Side-chain changes in a nanobody designed against 7,8-dihydroneopterin aldolase

The starting design was a 122-residue nanobody that set all three CDR loops against a largely helical surface of 7,8-dihydroneopterin aldolase, a folate-pathway enzyme from Bacteroidia.

Target sequence: MTTQIRLDKMKFYAYHGVMEQERNVGNHFTVDLTITAPLEAATRTDALEDTINYAEVFAVVKREMDIPSRLLEHVGGRILASLKASFPQITALEVKVSKMSPPFGGDVESAAVILRETYKA

Starting nanobody: QVQLVESGGGSVQAGGSLRLSCAASGSILRFQRIGWYRQAPGKQRELVAAIIALISTKYADFVKGRFTISRDNAKNTVYLQMNSLKPEDTAVYYCKAAIVSIENAASFDEYWGQGTQVTVSS

Here is the predicted structure of the unmutated complex.
């Protein structure tokens, strides 16, 4: 059995960016997260201690999003590291960090980075 | 680098209490996970209690409300209050912290203290 938890389109107002305007004014970001972990016990026990609490996951992501980075890759890396450090049972993570309406002169809805990591048991 | 120093261990009669302290050399506000593990003779190290991202606490099943983990941010110290101690609680207790790496924000580092002995006699 493969078990995953997803948090889709977590919304933040944050100050990530290379341009001074971006760091001063801020922008809207979304974070999509897939967590792979050994949650099979929770499927049988219905016990909160046998799963990963998604409210705690959101709080970890929010702490990292509240710290500005120049690059989306950098904040995405911090999110991965913070989640694995907080929840050692995680075996894989995928995070997508999207900046809405990015201010580079192109007409795009968003620019995003996707980071995937797997961890040895 | 982060250094963790445990104190407060010792010998106590069954039913007694001890308070362990884990003093960190830096701010504990940056820790993603900090907690207590124990190792009895002939057994593997096991989780006792942890603070997760300074938000919530997790306890091993065997704790059953007898132990409380807490922190003092001003002193950069984490505590384990152990009440109603049993001989089965005899072990070396270790403090462990996990923090996002200073050198590589895409990774994290783990630090262990040297341990403090807790002995509970019947």
């Amino acid at each position: 059995m493969t078990t995953q938890i997803r948090l889709d389109k977590m919304k933040f107002y944050a100050y990530h960016g290379v341009m001074e305007q971006e760091r001063n004014v801020g922008n809207h970001f979304t974070v999509d997260l897939t967590i792979t972990a050994p949650l099979e016990a929770a499927t049988r026990t219905d016990a909160l201690e046998d799963t990963i609490n998604y409210a705690e996951v959101f709080a970890v992501v929010k702490r990292e999003m509240d710290i500005p980075s120049r690059l989306l890759e950098h904040v995405g890396g911090r999110i991965l590291a913070s989640l694995k450090a907080s929840f050692p049972q995680i075996t894989a993570l995928e995070v997508k960090v999207s900046k809405m309406s990015p201010p580079f002169g192109g007409d795009v809805e968003s620019a995003a980075v996707i980071l995937r990591e797997t961890y040895k048991a | 680098q982060v250094q963790l120093v445990e104190s407060g261990g010792g010998s106590v009669q069954a039913g007694g209490s001890l308070r362990l302290s884990c003093a960190a050399s830096g701010s504990i506000l940056r820790f993603q996970r900090i907690g207590w593990y124990r190792q009895a003779p002939g057994k593997q190290r096991e989780l006792v209690a942890a603070i997760i991202a300074l938000i919530s606490t997790k306890y091993a099943d065997f704790v059953k409300g007898r132990f409380t983990i807490s922190r003092d941010n001003a002193k950069n110290t984490v505590y384990l209050q152990m009440n109603s101690l049993k001989p089965e609680d005899t072990a070396v207790y270790y403090c462990k912290a996990a923090i996002v790496s200073i050198e590589n924000a895409a990774s994290f580092d783990e630090y262990w203290g040297q341990g403090t002995q807790v002995t509970v006699s019947s």

Residues are numbered sequentially along each chain, not by an antibody scheme. In CDR1, Gln32 and Arg33 lay against the target's Ser82, Ala85, Ser86 and Pro88. CDR2 reached target residues Glu56, Ala59, Arg63, Ser86 and Phe87, while CDR3 covered Arg78, Ala81, Ser82, Lys84 and Ala85.

All structures were computer models, and their effects on binding were predicted, not measured. Each round altered the baseline, meaning the best design up to that point, and was judged against it.

1. Arg33→Gly in CDR1 and Phe108→Glu in CDR3 made predicted binding much weaker. Arg33 had hydrogen-bonded to the backbone of target Ser86 and lain against Pro88, while Phe108 had rested on the target's Lys84 and Ala85. The variant had no reliable docked position. Glycine has no side chain to bridge a gap, and glutamate cannot supply a ring's nonpolar face, so either change could have been responsible. Both were discarded.

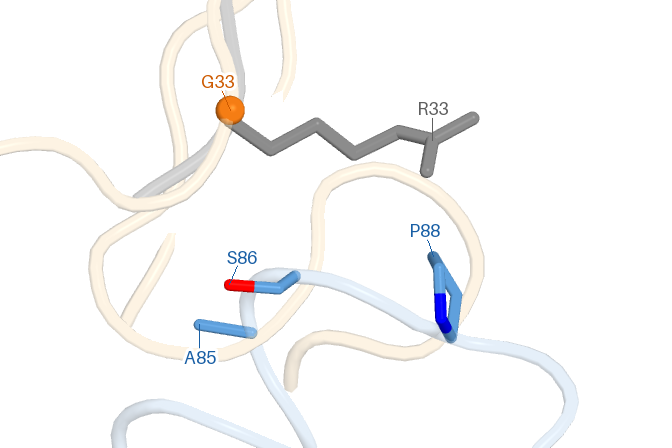
Arg33→Gly overlaid on the baseline's pose near target Ala85, Ser86 and Pro88, with the old side chain gray, the new one orange and target residues blue. In every panel, a dashed line is a polar contact in that particular model; the description keeps to bonds found in a majority of the models.

2. With Ala98→Ile and Ser107→Ala, both in CDR3, predicted affinity was far lower, and the baseline stood. Ala98 had sat against the target's Ala85, whereas Ser107 had only grazed its Ala81. The model could not place the variant with confidence. Two alanines can approach closely, so a branched isoleucine may have held the surfaces apart, although the loss of the serine hydroxyl was not tested separately.

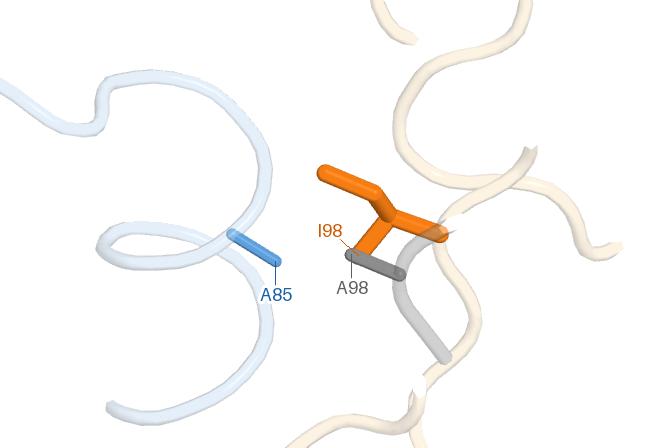
Ala98→Ile beside target Ala85.

3. Ala53→Ile and Ile55→Val in CDR2 gave a better predicted binder. Ala53 had made a backbone hydrogen bond to target Arg63, which Ile53 merely brushed. Ile55 had contacted the target's Ala59, and the shorter Val55 lay against both Ala59 and Glu56. A compact side chain may have let the loop settle closer to the helix, offsetting the lost hydrogen bond. Both changes entered the baseline.

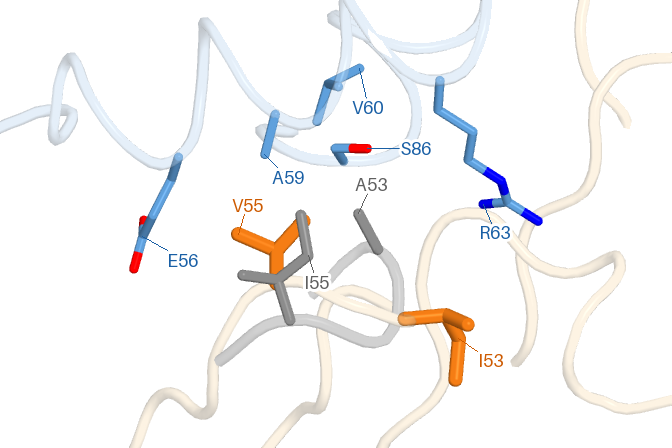
Ala53→Ile and Ile55→Val with target Glu56, Ala59, Val60, Arg63 and Ser86.

4. The CDR2 pair Ile53→Phe and Leu54→Pro was computed to be unfavorable and was dropped. Phe53 spread over the target's Ala59, Val60 and Arg63, and Pro54 met Ala59, where Leu54 had lacked a steady partner. Elsewhere, however, the binder's Arg33 stopped packing against target Ser86. The large ring or proline's restricted backbone may have gained local contact at the expense of the overall fit.

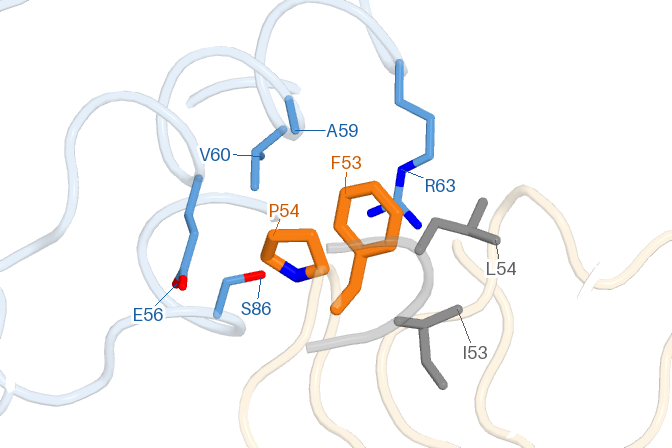
Ile53→Phe and Leu54→Pro with target Glu56, Ala59, Val60, Arg63 and Ser86.

5. Val100→Ile and Ala105→Tyr in CDR3 left predicted affinity about the same, so neither was adopted. Ile100 rested on target Ala81 as valine had. Ala105 had touched the target's His74 and Arg78; Tyr105 lay along Glu73, His74 and Gly77 and made a backbone-to-backbone hydrogen bond with Arg78. This region appeared to have room for a ring, but the added contact brought no net gain.

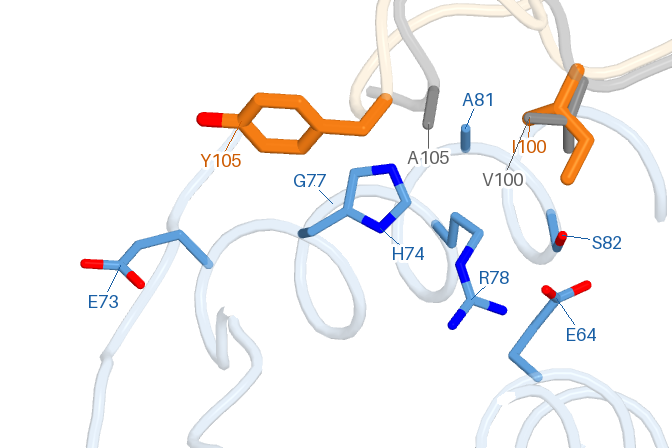
Val100→Ile and Ala105→Tyr with target residues including His74, Gly77, Arg78 and Ala81.

6. Predicted binding was weaker after Arg33→Lys in CDR1 and Ala98→Ser in CDR3, and the baseline was retained. Lys33 held none of arginine's contacts with target Ser86 and Pro88, and Ser98 no longer sat on target Ala85. The nanobody shifted, bringing its Leu54 onto the target's Ala59 and Val60 but pulling its Ile52 off target Phe87. Lysine keeps the charge but lacks the flat guanidinium group, suggesting that charge alone was insufficient, though the polar serine may also have contributed.

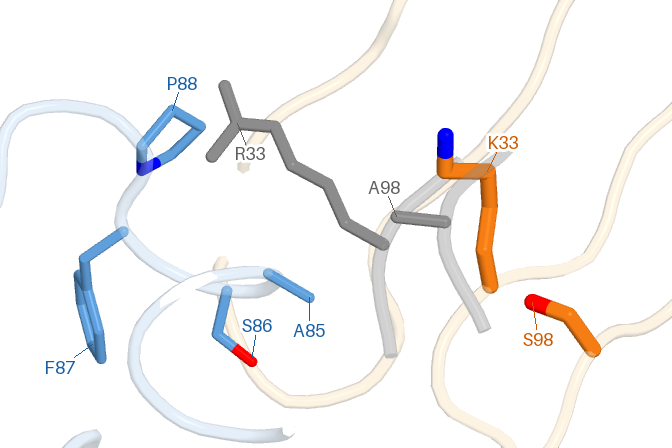
Arg33→Lys and Ala98→Ser with target Ala85, Ser86, Phe87 and Pro88.

7. Ile52→Asn with Val55→Phe, both in CDR2, produced a much poorer predicted binder and was set aside. Ile52 had packed against the target's Ser86 and Phe87, and Val55 against its Glu56 and Ala59. No dependable binding arrangement emerged for the variant. A polar amide is a poor partner for a phenyl ring, and phenylalanine may have been too large for valine's place on the helix.

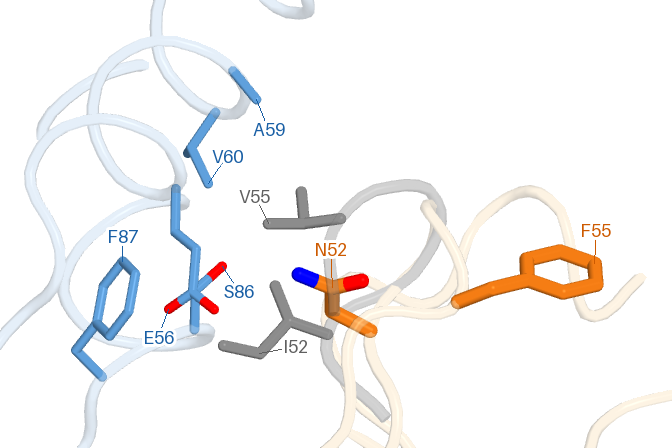
Ile52→Asn and Val55→Phe overlaid on the baseline's pose, with target Glu56, Ala59, Val60, Ser86 and Phe87.

8. Val55→Ile in CDR2 and Ala106→Tyr in CDR3 lowered predicted affinity and were not kept. The restored Ile55 only skimmed target Ala59 and lost valine's contact with Glu56. Tyr106 settled on target Gly77, where alanine had lightly touched Gly77 and Ala81. The result agreed with round 3 in pointing to valine at position 55, but the tyrosine's share could not be separated.

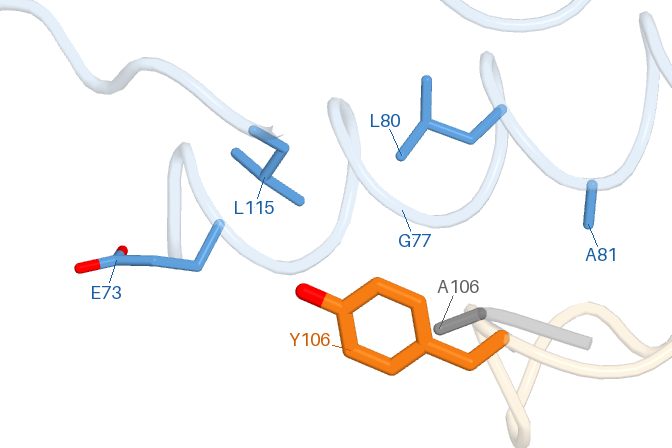
Ala106→Tyr with target Glu73, Gly77, Leu80, Ala81 and Leu115.

9. Introducing Val100→Asn and Phe108→Ser into CDR3 was computed to be strongly unfavorable, leaving the baseline in place. The original side chains had covered the target's Ala81, Lys84 and Ala85, and without them the nanobody's placement became uncertain. Alanine methyl groups and the hydrocarbon stem of lysine form a nonpolar patch, which probably offered little to two small polar replacements.

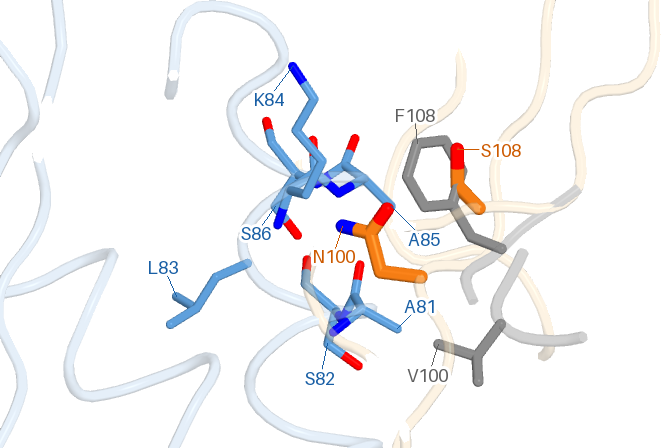
Val100→Asn and Phe108→Ser overlaid on the baseline's pose, with target Ala81 through Ser86.

10. For Arg33→Met in CDR1 with Val100→Leu in CDR3, predicted binding was far weaker, and both were rejected. Leu100 kept valine's contact with target Ala81 and added Arg78. Met33, however, gave up Ser86 and Pro88 on the target and made only glancing contact with Ala85. Methionine's side chain cannot donate arginine's hydrogen bond, making this the likelier cause, though leucine's different branching may have mattered too.

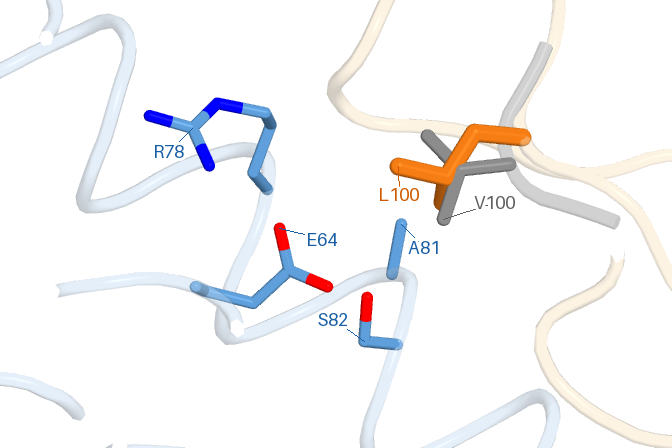
Val100→Leu with target Glu64, Arg78, Ala81 and Ser82.

11. Gln32→Lys in CDR1 and Leu54→Phe in CDR2 made predicted binding stronger. Lys32 preserved glutamine's packing on the target's Ser82 and Ala85, while adding a hydrogen bond to Ser82 and a salt bridge to Glu64. Phe54 lay against target Arg63, where leucine had found no lasting contact. Both pairings were chemically plausible, an amine with a carboxylate and an aromatic face with an arginine, and the two were carried forward together.

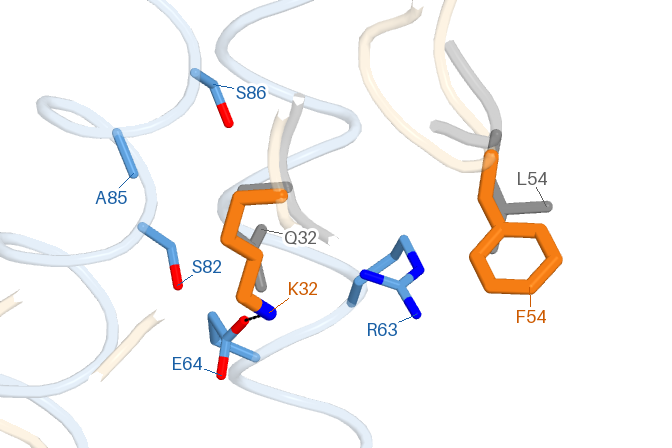
Gln32→Lys and Leu54→Phe with target Arg63, Glu64, Ser82, Ala85 and Ser86.

12. Predicted affinity was lower with Phe54→Val in CDR2 and Ser107→Lys in CDR3, so the baseline did not move. Val54 still met target Arg63, and Lys107, like serine, scarcely reached target Ala81. The binder's Val100 also lost contact with target Ser82. Valine may have covered the arginine less effectively than a ring, but these small contact differences did not settle the cause.

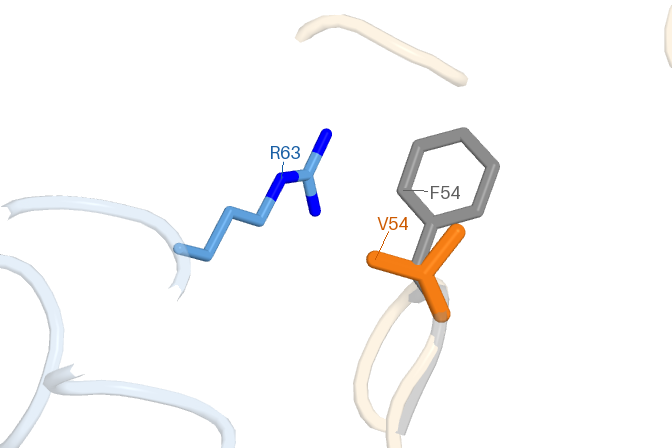
Phe54→Val beside target Arg63.

13. Lys32→Arg in CDR1 and Phe108→Asp in CDR3 yielded a far poorer predicted binder, which was discarded. Lys32 had bonded to the target's Glu64 and Ser82, and Phe108 had covered its Lys84 and Ala85; the variant could not be docked convincingly. As with glutamate in round 1, an acid at position 108 did not preserve the modelled complex despite the nearby target lysine. Nonpolar surface may have mattered more there than charge.

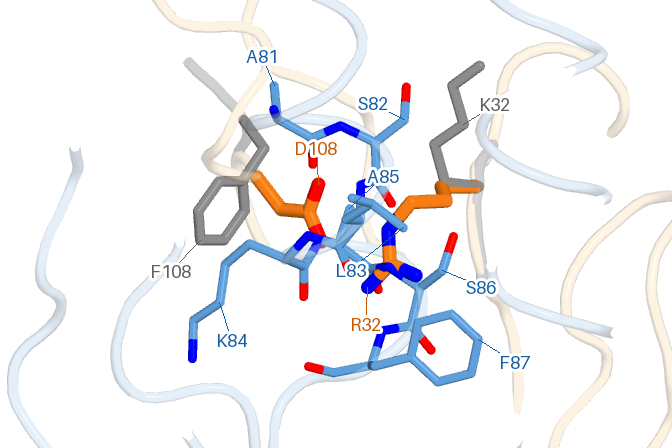
Lys32→Arg and Phe108→Asp overlaid on the baseline's pose, with target Ala81 through Phe87.

14. Combining Lys32→Arg in CDR1 with Val55→Met in CDR2 sharply weakened predicted binding, and neither was retained. No trustworthy model showed what replaced lysine's salt bridge to target Glu64 or valine's fit against target Glu56 and Ala59. Arginine's broad tip may not have fitted between the target's Glu64 and Ser82, but both of its tests included another suspect change. Methionine, like the other replacements for Val55, added bulk.

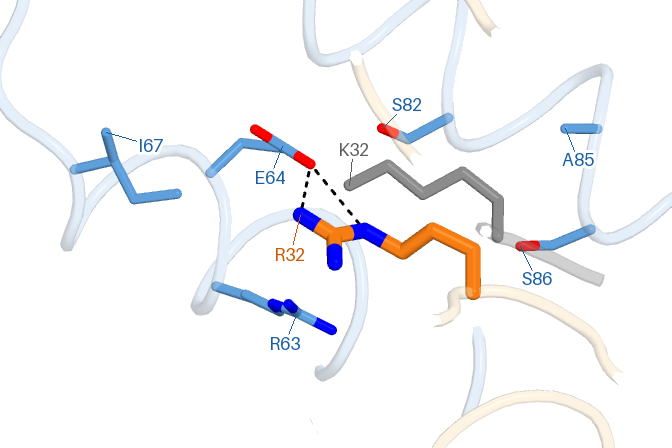
Lys32→Arg with target residues including Glu64, Ser82 and Ala85.

15. With Leu29→Ser in CDR1 and Ile99→Met in CDR3, predicted affinity was higher, and the variant became the baseline. Neither residue at position 29 made steady contact, and Met99 only brushed target Ala85, where isoleucine had had no regular partner. Elsewhere, the binder's Lys58 gained contact with target Glu56, Phe108 exchanged target Ala85 for Tyr119, and Ile52 left target Ser86. The changed residues' own contacts did not explain the gain, which may have come from this reseating.

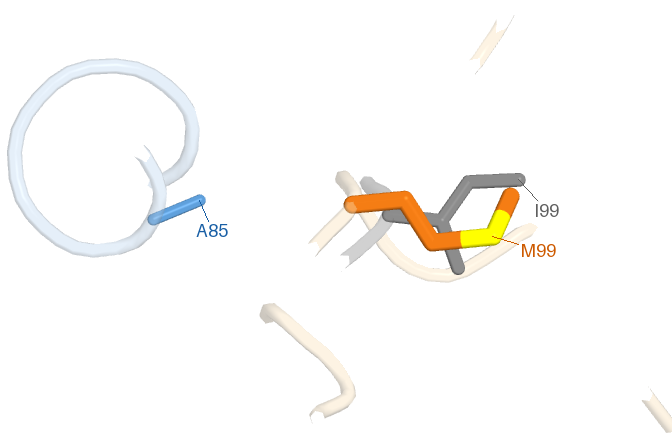
Ile99→Met beside target Ala85.

The best design came from round 15 and carried Leu29→Ser, Gln32→Lys, Ala53→Ile, Leu54→Phe, Ile55→Val and Ile99→Met. Its interface was modelled with confidence, and its predicted binding was much stronger than that of the starting nanobody.

Final nanobody: QVQLVESGGGSVQAGGSLRLSCAASGSISRFKRIGWYRQAPGKQRELVAAIIIFVSTKYADFVKGRFTISRDNAKNTVYLQMNSLKPEDTAVYYCKAAMVSIENAASFDEYWGQGTQVTVSS

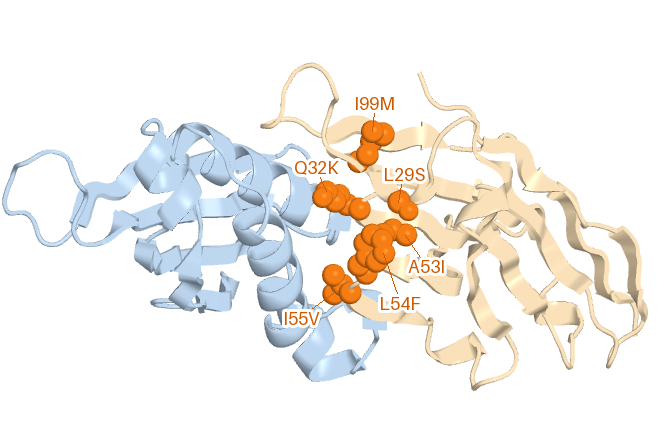
The final complex, with the target pale blue, the nanobody pale orange and side chains differing from the start shown as orange spheres.

Because changes came in pairs, the preferences at individual positions remained inferences. The predictions favored a binder that covered the target's helical patch around Ala81, Lys84 and Ala85 with nonpolar side chains: a small alanine at 98, valine or isoleucine at 100, and phenylalanine at 108, which also reached target Tyr119. Beside the target's Glu56, Ala59 and Arg63, they favored a compact valine at 55 and an aromatic ring at 54, with Ile52 against target Phe87. The favored polar anchors were Arg33 to the backbone of target Ser86, Lys32 to target Glu64, and Ser56 and Lys58 to target Glu56.

The predictions argued against replacing Arg33, putting polar residues at 52, 98, 100 or 108, enlarging 55 or 98, and exchanging Lys32 for arginine. Variants with an added ring at 53, 105 or 106 gained contact but no predicted affinity, suggesting that this surface favored well-fitted side chains over sheer bulk.